Interviewer: What surface does the binder cover on this target, a phosphatase from Alteromonadales?

Designer: It lies across short helices and loops, where exposed tryptophans and other nonpolar side chains sit among charged and polar ones. The structures are computed, and every change in binding is a prediction rather than a measurement.

Interviewer: The target sequence is: MKPLFALSLALFAASSFANIDRTALPELPNVYVYGPHLVSAGLPKSDDYAALKSAGVDVVINVIPHHSKWDKENGFVPDPASARSSGLTHYTVPFESAEPVATMEHFIAVMDRMSQTEQDVLVHCAVNWRASGLVYLYHAIKTGKADKTELKPWGDLEQAFAEAPNLKHFFDVVEAHYGLAPAL

The starting binder, with two helices facing the target, is: QKLSKEELEREYERAKERFRKATDEYFEYRREARKNGTSDEEEIERLRDEFHEAFREDRRAYSQYEGQ

In silico complex, binder last:
């Protein structure tokens, strides 16, 4: 009977969309959950990637640049090999504070592809300042509306910008380029 | 008073150690609390606040040391 085949296809189609199970996520540094398809955090430990895959993450986007002295000196060394061996796709979109627009254009292109291909994504840096900053700016660019609650990983934003002027500069340049309201 | 290069380096080394300790204490507490199914929200808040303060201090000390 033909109705049973149509019902079976509908059930199969419904089962094809996966969500990140936030209760199954490993404890990540300074994590922020945007919804069922996007999380930002600090650097996962190498043995976290299997749990990330099991929780429904498909893609890890690292934004720590290879040449970052501060990240290396503080022990924030990405491990893409462990991510890939756990079945995750791994990209690096390096956060270049000297190149804010180029960095943002690269991040937009990758995030748009993740959305278009319905991938479940973790974006990370060392402690989730750069990662959550990029996601905040991305959402403001795509929607025309900034949601400052997405900067919660920064804590006191005024103090954070005072102590990290290169990051404030990044926000200022991107916000001016895309015609966005300042985060402060 | 302006610090010497050696004094700035020592300040940065102290800040890195504080940040490493704060990071380890905060995230180990959360991992253990999750594994055991228990959580003290007041302790989580205290550890989170120290993590953020230690991180900010590390960034400040790094900037001062690198800006010499």
């Amino acid at each position: 009977m033909k109705p049973l085949f149509a019902l079976s296809l509908a059930l199969f189609a419904a089962s094809s969309f996966a969500n990140i199970d936030r209760t199954a996520l490993p404890e990540l540094p300074n994590v922020y959950v945007y919804g069922p398809h996007l999380v930002s955090a600090g650097l996962p430990k190498s043995d976290d990637y299997a749990a990330l895959k099991s929780a429904g993450v498909d893609v890890v986007i690292n934004v720590i640049p290879h040449h970052s002295k501060w990240d290396k000196e503080n022990g924030f060394v990405p491990d893409p090999a462990s991510a890939r061996s756990s079945g995750l796709t791994h990209y690096t979109v390096p956060f270049e504070s000297a190149e804010p627009v180029a960095t943002m254009e690269h991040f937009i292109a990758v995030m748009d592809r993740m959305s278009q291909t319905e991938q479940d994504v973790l974006v990370h840096c060392a402690v989730n300042w750069r990662a959550s900053g990029l996601v905040y700016l991305y959402h403001a660019i795509k929607t025309g509306k900034a949601d400052k609650t997405e900067l919660k990983p920064w804590g006191d934003l005024e103090q954070a910008f005072a102590e990290a002027p290169n990051l404030k500069h990044f926000f200022d340049v991107v916000e001016a380029h895309y015609g966005l309201a300042p985060a402060l | 008073q302006k610090l010497s290069k050696e004094e700035l380096e020592r300040e940065y080394e102290r800040a890195k150690e504080r940040f490493r300790k704060a990071t380890d204490e905060y995230f180990e507490y959360r991992r253990e609390a999750r594994k055991n199914g228990t959580s003290d929200e007041e302790e989580i808040e205290r550890l989170r606040d120290e993590f953020h303060e230690a991180f900010r201090e590390d960034r400040r000390a790094y900037s001062q040391y690198e800006g010499q």

The first trial changes binder tyrosine 12 to tryptophan. This helix 1 tyrosine hydrogen-bonds to the target's Glu73 and Asn74. Should I expect binding to stay intact, or change?

Designer: Expect a change for the worse. Tryptophan rests against target Lys69 and Glu73 but loses both hydrogen bonds. Neighbouring binder residues make new contacts, yet the larger ring probably fits less well. The starting design remains the current lead.

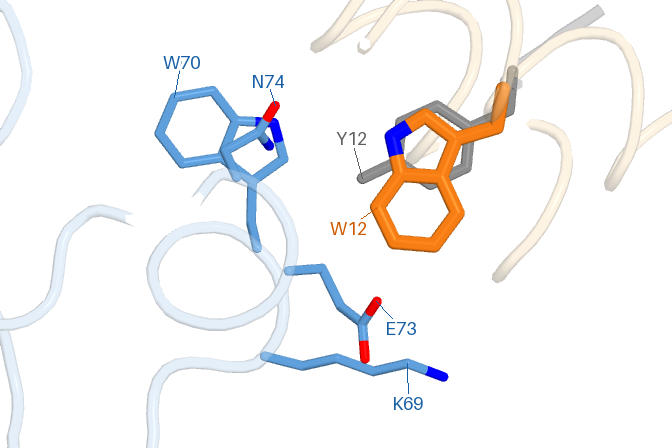
Tyrosine 12 to tryptophan near Lys69, Trp70, Glu73 and Asn74, with the old side chain gray, the new one orange and target residues blue. The close-ups each come from a single predicted structure, whose polar contacts are dashed; the discussion ignores those that don't recur across predictions.

Interviewer: Next is arginine 60 to glutamate, in helix 2. The arginine forms a salt bridge with target Glu163. Is predicted binding gained or reduced?

Designer: Neither; it's about the same. The glutamate makes no lasting contact, suggesting that the bridge contributes little, as is common for exposed charge pairs. Arginine stays.

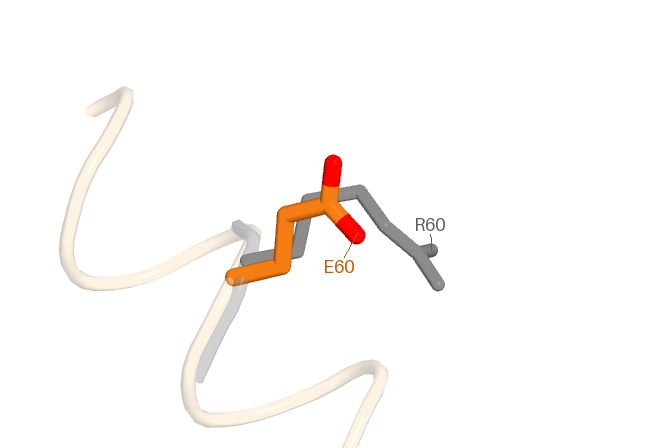
Arginine 60 to glutamate, with the old binder laid onto the new pose and no target residue close enough to draw.

Interviewer: Phenylalanine 51, in helix 2, lies against target Asn30 and Val127. True or false: changing phenylalanine 51 to tyrosine would outperform the current lead.

Designer: True, it is predicted to bind better, and tyrosine is carried forward. It only grazes target Pro29, Asn30 and Val127, while binder Phe19 loses touch with Val127, so the contacts don't explain the gain.

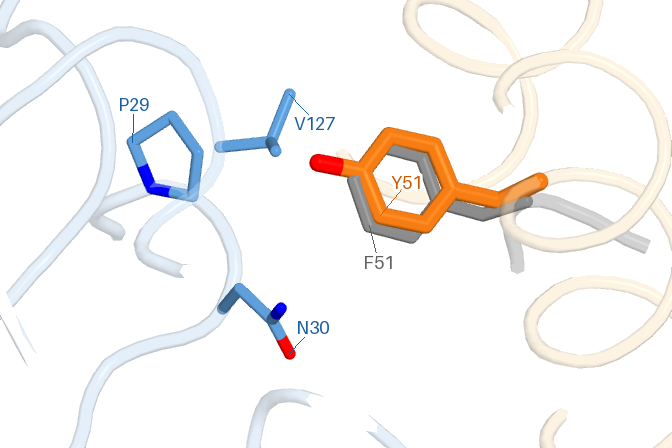
Phenylalanine 51 to tyrosine beside target Pro29, Asn30 and Val127.

Interviewer: Aspartate 58, in helix 2, touches target Trp70 and hydrogen-bonds to it. Does aspartate 58 to glutamate weaken the modelled interaction?

Designer: Yes, greatly, and the binder can no longer be placed reliably. The charge is unchanged, so the extra methylene group probably carries the carboxylate past its hydrogen-bonding position. Aspartate stays.

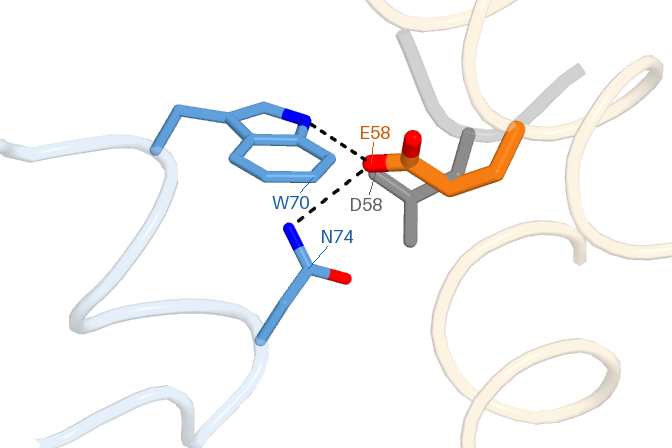
Aspartate 58 to glutamate beside target Trp70 and Asn74.

Interviewer: Consider tyrosine 12 to histidine, replacing the residue that bonds to target Glu73 and Asn74. Should I expect that to leave binding intact?

Designer: No, predicted binding becomes far worse, with no dependable arrangement of the complex. Histidine can form hydrogen bonds, but its smaller, more polar ring may cover this spot poorly. The current lead stands.

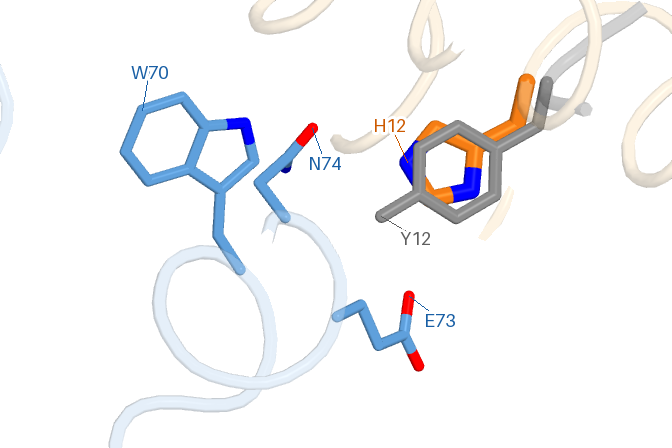
Tyrosine 12 to histidine beside target Trp70, Glu73 and Asn74.

Interviewer: Phenylalanine 19, in helix 1, nestles against target Trp70 and Phe76. Is binding gained or reduced with phenylalanine 19 to leucine?

Designer: Sharply reduced in the prediction, which leaves the binder's position uncertain. Leucine is also hydrophobic, but presumably lacks the reach and flat face to meet those aromatic neighbours. Phenylalanine stays.

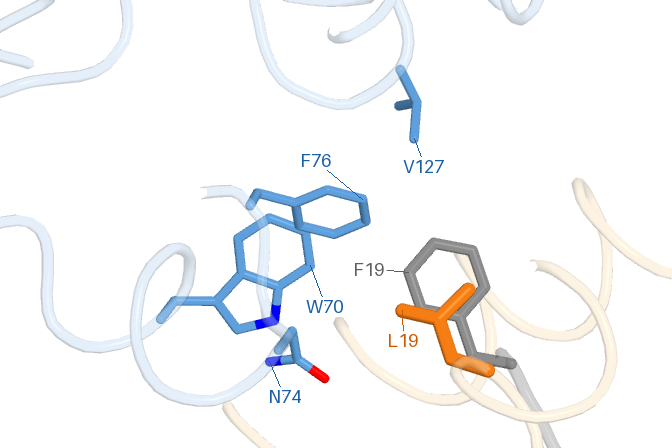
Phenylalanine 19 to leucine among target Trp70, Asn74, Phe76 and Val127.

Interviewer: Arginine 59, in helix 2, leans on target Trp70 and hydrogen-bonds to Asn166. True or false: arginine 59 to isoleucine would beat the current lead.

Designer: True, the prediction improves, and this becomes the current lead. Isoleucine gives up the hydrogen bond and touches target Trp70 and Ala164. A compact nonpolar side chain probably suits the tryptophan's surface better than a flexible, charged one.

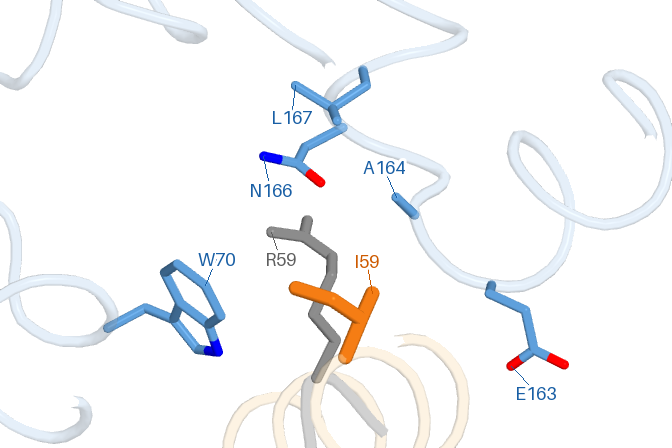
Arginine 59 to isoleucine near target Trp70, Glu163, Ala164, Asn166 and Leu167.

Interviewer: Does tyrosine 12 to leucine weaken the interaction? The tyrosine still bonds to target Glu73 and Asn74.

Designer: Yes, predicted binding weakens greatly, so tyrosine stays. Leucine finds no stable partner, and binder Lys16, Asp58 and Glu66 lose close contact with target Asn74, Trp70 and Lys69, respectively. A ring here may help seat this whole end of the binder.

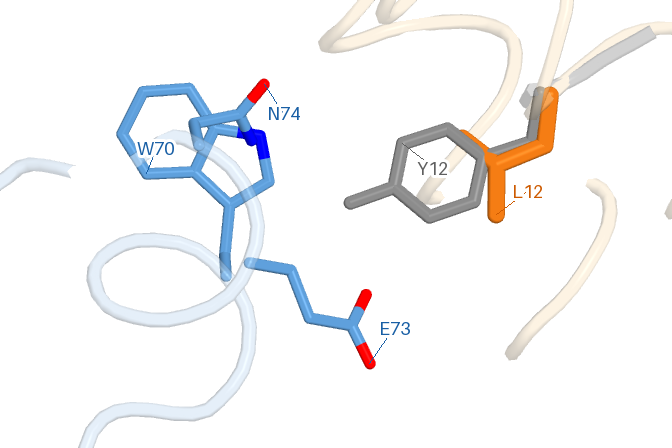
Tyrosine 12 to leucine near target Trp70, Glu73 and Asn74.

Interviewer: Phenylalanine 55, in helix 2, sits against target Trp70, Val127 and Trp129. Should I expect phenylalanine 55 to leucine to preserve binding, or change it?

Designer: Expect a change for the better, and leucine is carried forward. It keeps all three partners, and binder Ile59 now reaches Trp129, although binder Lys16 loses a contact with Glu73. The smaller side chain may let the helix settle more snugly against the tryptophans.

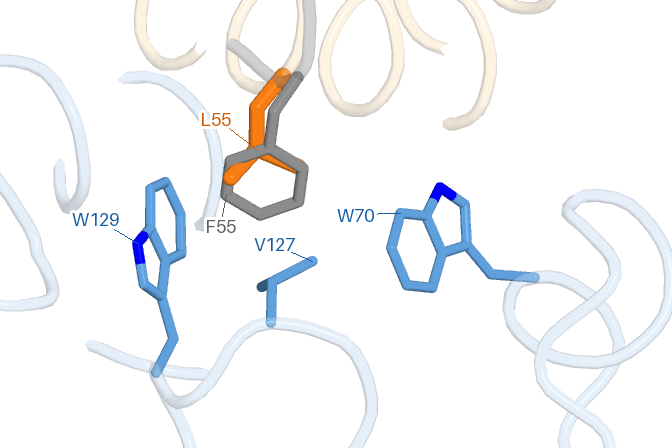
Phenylalanine 55 to leucine among target Trp70, Val127 and Trp129.

Interviewer: This trial combines tyrosine 12 to phenylalanine, phenylalanine 27 to leucine and arginine 34 to lysine, all in helix 1. Tyr12 bonds to target Glu73 and Asn74, and Phe27 touches target Pro29. Arg34 bonds to the target backbone at Thr23 and Leu25 and forms a salt bridge with Glu27. Is predicted binding gained or reduced?

Designer: Gained, and all three enter the current lead. Phe12 rests on Glu73 without the hydrogen bonds, Leu27 touches Glu27 and Pro29, and Lys34 keeps the backbone bonds but loses the bridge. Binder Lys16 gains a salt bridge to Glu73, though binder Glu13 also brings a like charge near it. No single substitution can take the credit. Still, position 12 can apparently do without its hydroxyl, suggesting that the six-membered ring is what matters.

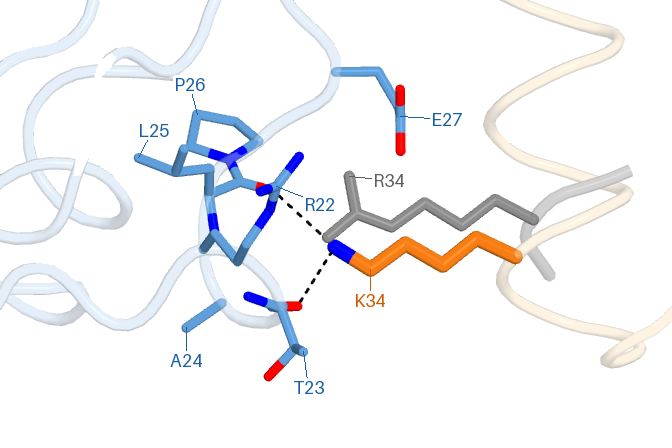
Arginine 34 to lysine beside the target stretch from Arg22 to Glu27.

Interviewer: Now take arginine 30 to lysine, arginine 56 to phenylalanine and aspartate 58 to asparagine together. In helix 1, Arg30 forms a salt bridge with target Glu27 and bonds to the Leu28 backbone. In helix 2, Arg56 touches target Trp129, Gln159 and Glu163, while Asp58 bonds to Trp70 and Asn74. True or false: this variant would outperform the current lead.

Designer: False, the two are predicted to roughly tie, and none is kept. Lys30 retains the bridge but loses the backbone bond. Phe56 meets target Trp129, Asp156, Gln159 and Ala160. Asn58 keeps both hydrogen bonds, hinting that length matters more than charge there, though opposing effects could cancel.

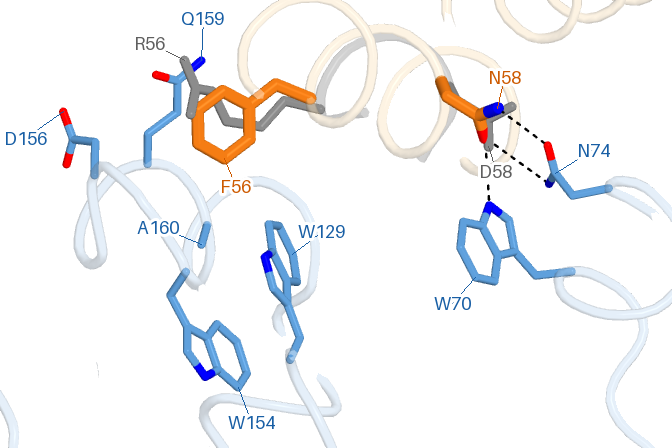
Arginine 56 to phenylalanine and aspartate 58 to asparagine near target Trp70, Asn74, Trp129 and Gln159.

Interviewer: Tyrosine 51 now rests against target Asn30. Does tyrosine 51 to leucine weaken the interaction?

Designer: Yes, it is predicted to, so tyrosine stays. Leucine holds no regular contact with the target. Both aromatic residues tried here reach Asn30, so leucine is probably too short.

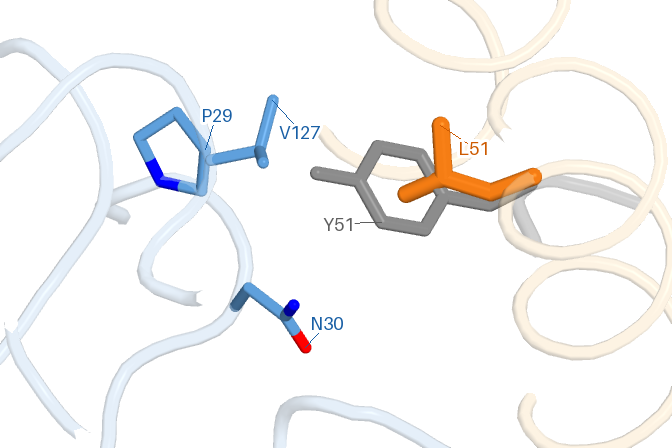
Tyrosine 51 to leucine near target Pro29, Asn30 and Val127.

Interviewer: Tyrosine 62, in helix 2, lies against target Lys69 and Trp70 and bonds to the Trp70 backbone. Should I expect tyrosine 62 to phenylalanine to change binding?

Designer: No, expect it to stay about intact. The hydrogen bond goes but both ring contacts remain, so the hydroxyl seems to add little. The current lead is unchanged.

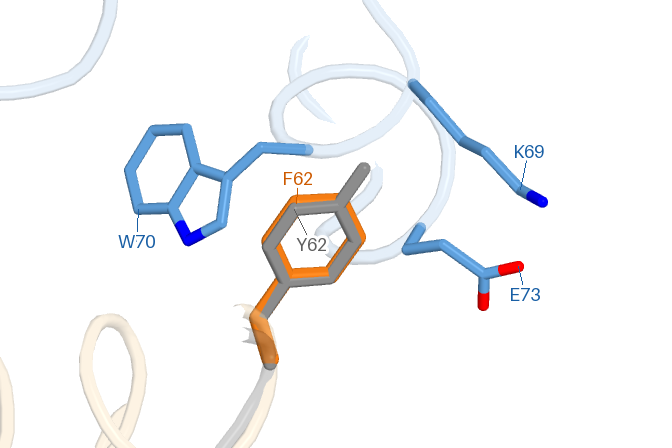
Tyrosine 62 to phenylalanine beside target Lys69, Trp70 and Glu73.

Interviewer: Is binding gained or reduced with arginine 30 to lysine alone? The arginine pairs with target Glu27 and bonds to the Leu28 backbone.

Designer: Neither; predicted binding is essentially unchanged, and arginine stays. Lysine keeps the contact and salt bridge with Glu27, so the lost backbone bond appears dispensable.

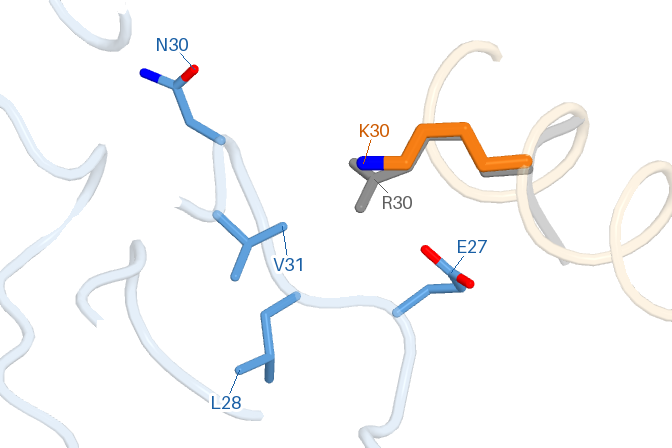
Arginine 30 to lysine near target Glu27, Leu28, Asn30 and Val31.

Interviewer: Histidine 52, in helix 2, touches target Gly155. True or false: histidine 52 to methionine would outperform the current lead.

Designer: False, they are expected to be about level, and histidine stays. Methionine trades Gly155 for target Trp129 and Trp154. That looks chemically suitable, and the contacts don't explain why it brings no gain.

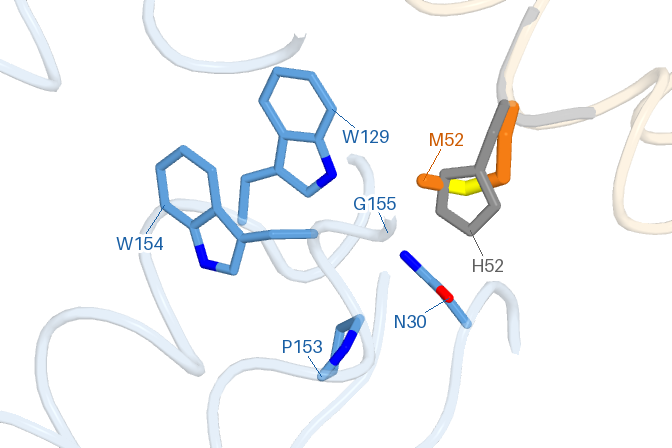
Histidine 52 to methionine near target Asn30, Trp129, Pro153, Trp154 and Gly155.

Interviewer: Which design is best overall?

Designer: The one carrying Phe12, Leu27, Lys34, Tyr51, Leu55 and Ile59. It is predicted to bind far better than the start, with a confidently modelled interface.

Its sequence is: QKLSKEELEREFERAKERFRKATDEYLEYRREAKKNGTSDEEEIERLRDEYHEALREDIRAYSQYEGQ

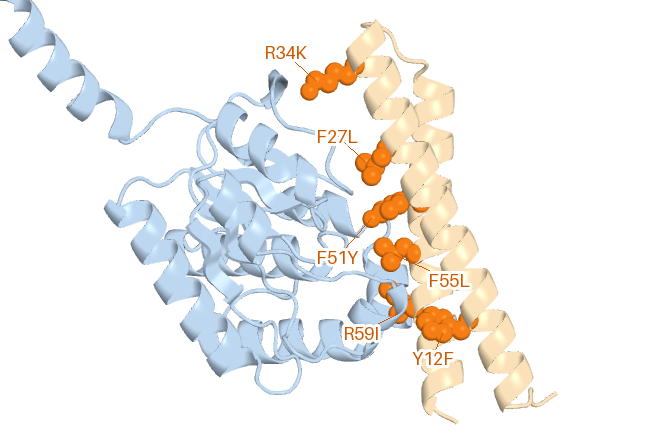
The final complex, with the target pale blue, the binder pale orange and side chains that differ from the start as orange spheres.

Interviewer: What does this target want from a binder?

Designer: The predictions favor a nonpolar centre around target Trp70, Val127 and Trp129, covered by binder Leu55 and Ile59, with Phe19 reaching target Phe76. Beside it, they favor a short hydrogen-bonding side chain at binder position 58, phenylalanine or tyrosine at 12, and tyrosine at 51.

Along the target's Thr23 to Pro29 stretch, the best design has Leu27, a positive charge at 30 facing Glu27, and Lys34 bonding to the backbone. Binder positions 52, 60 and 62 tolerate the substitutions tried.

The predictions argue against glutamate at 58, against tryptophan or histidine at 12, and against replacing the ring with leucine at 12, 19 or 51.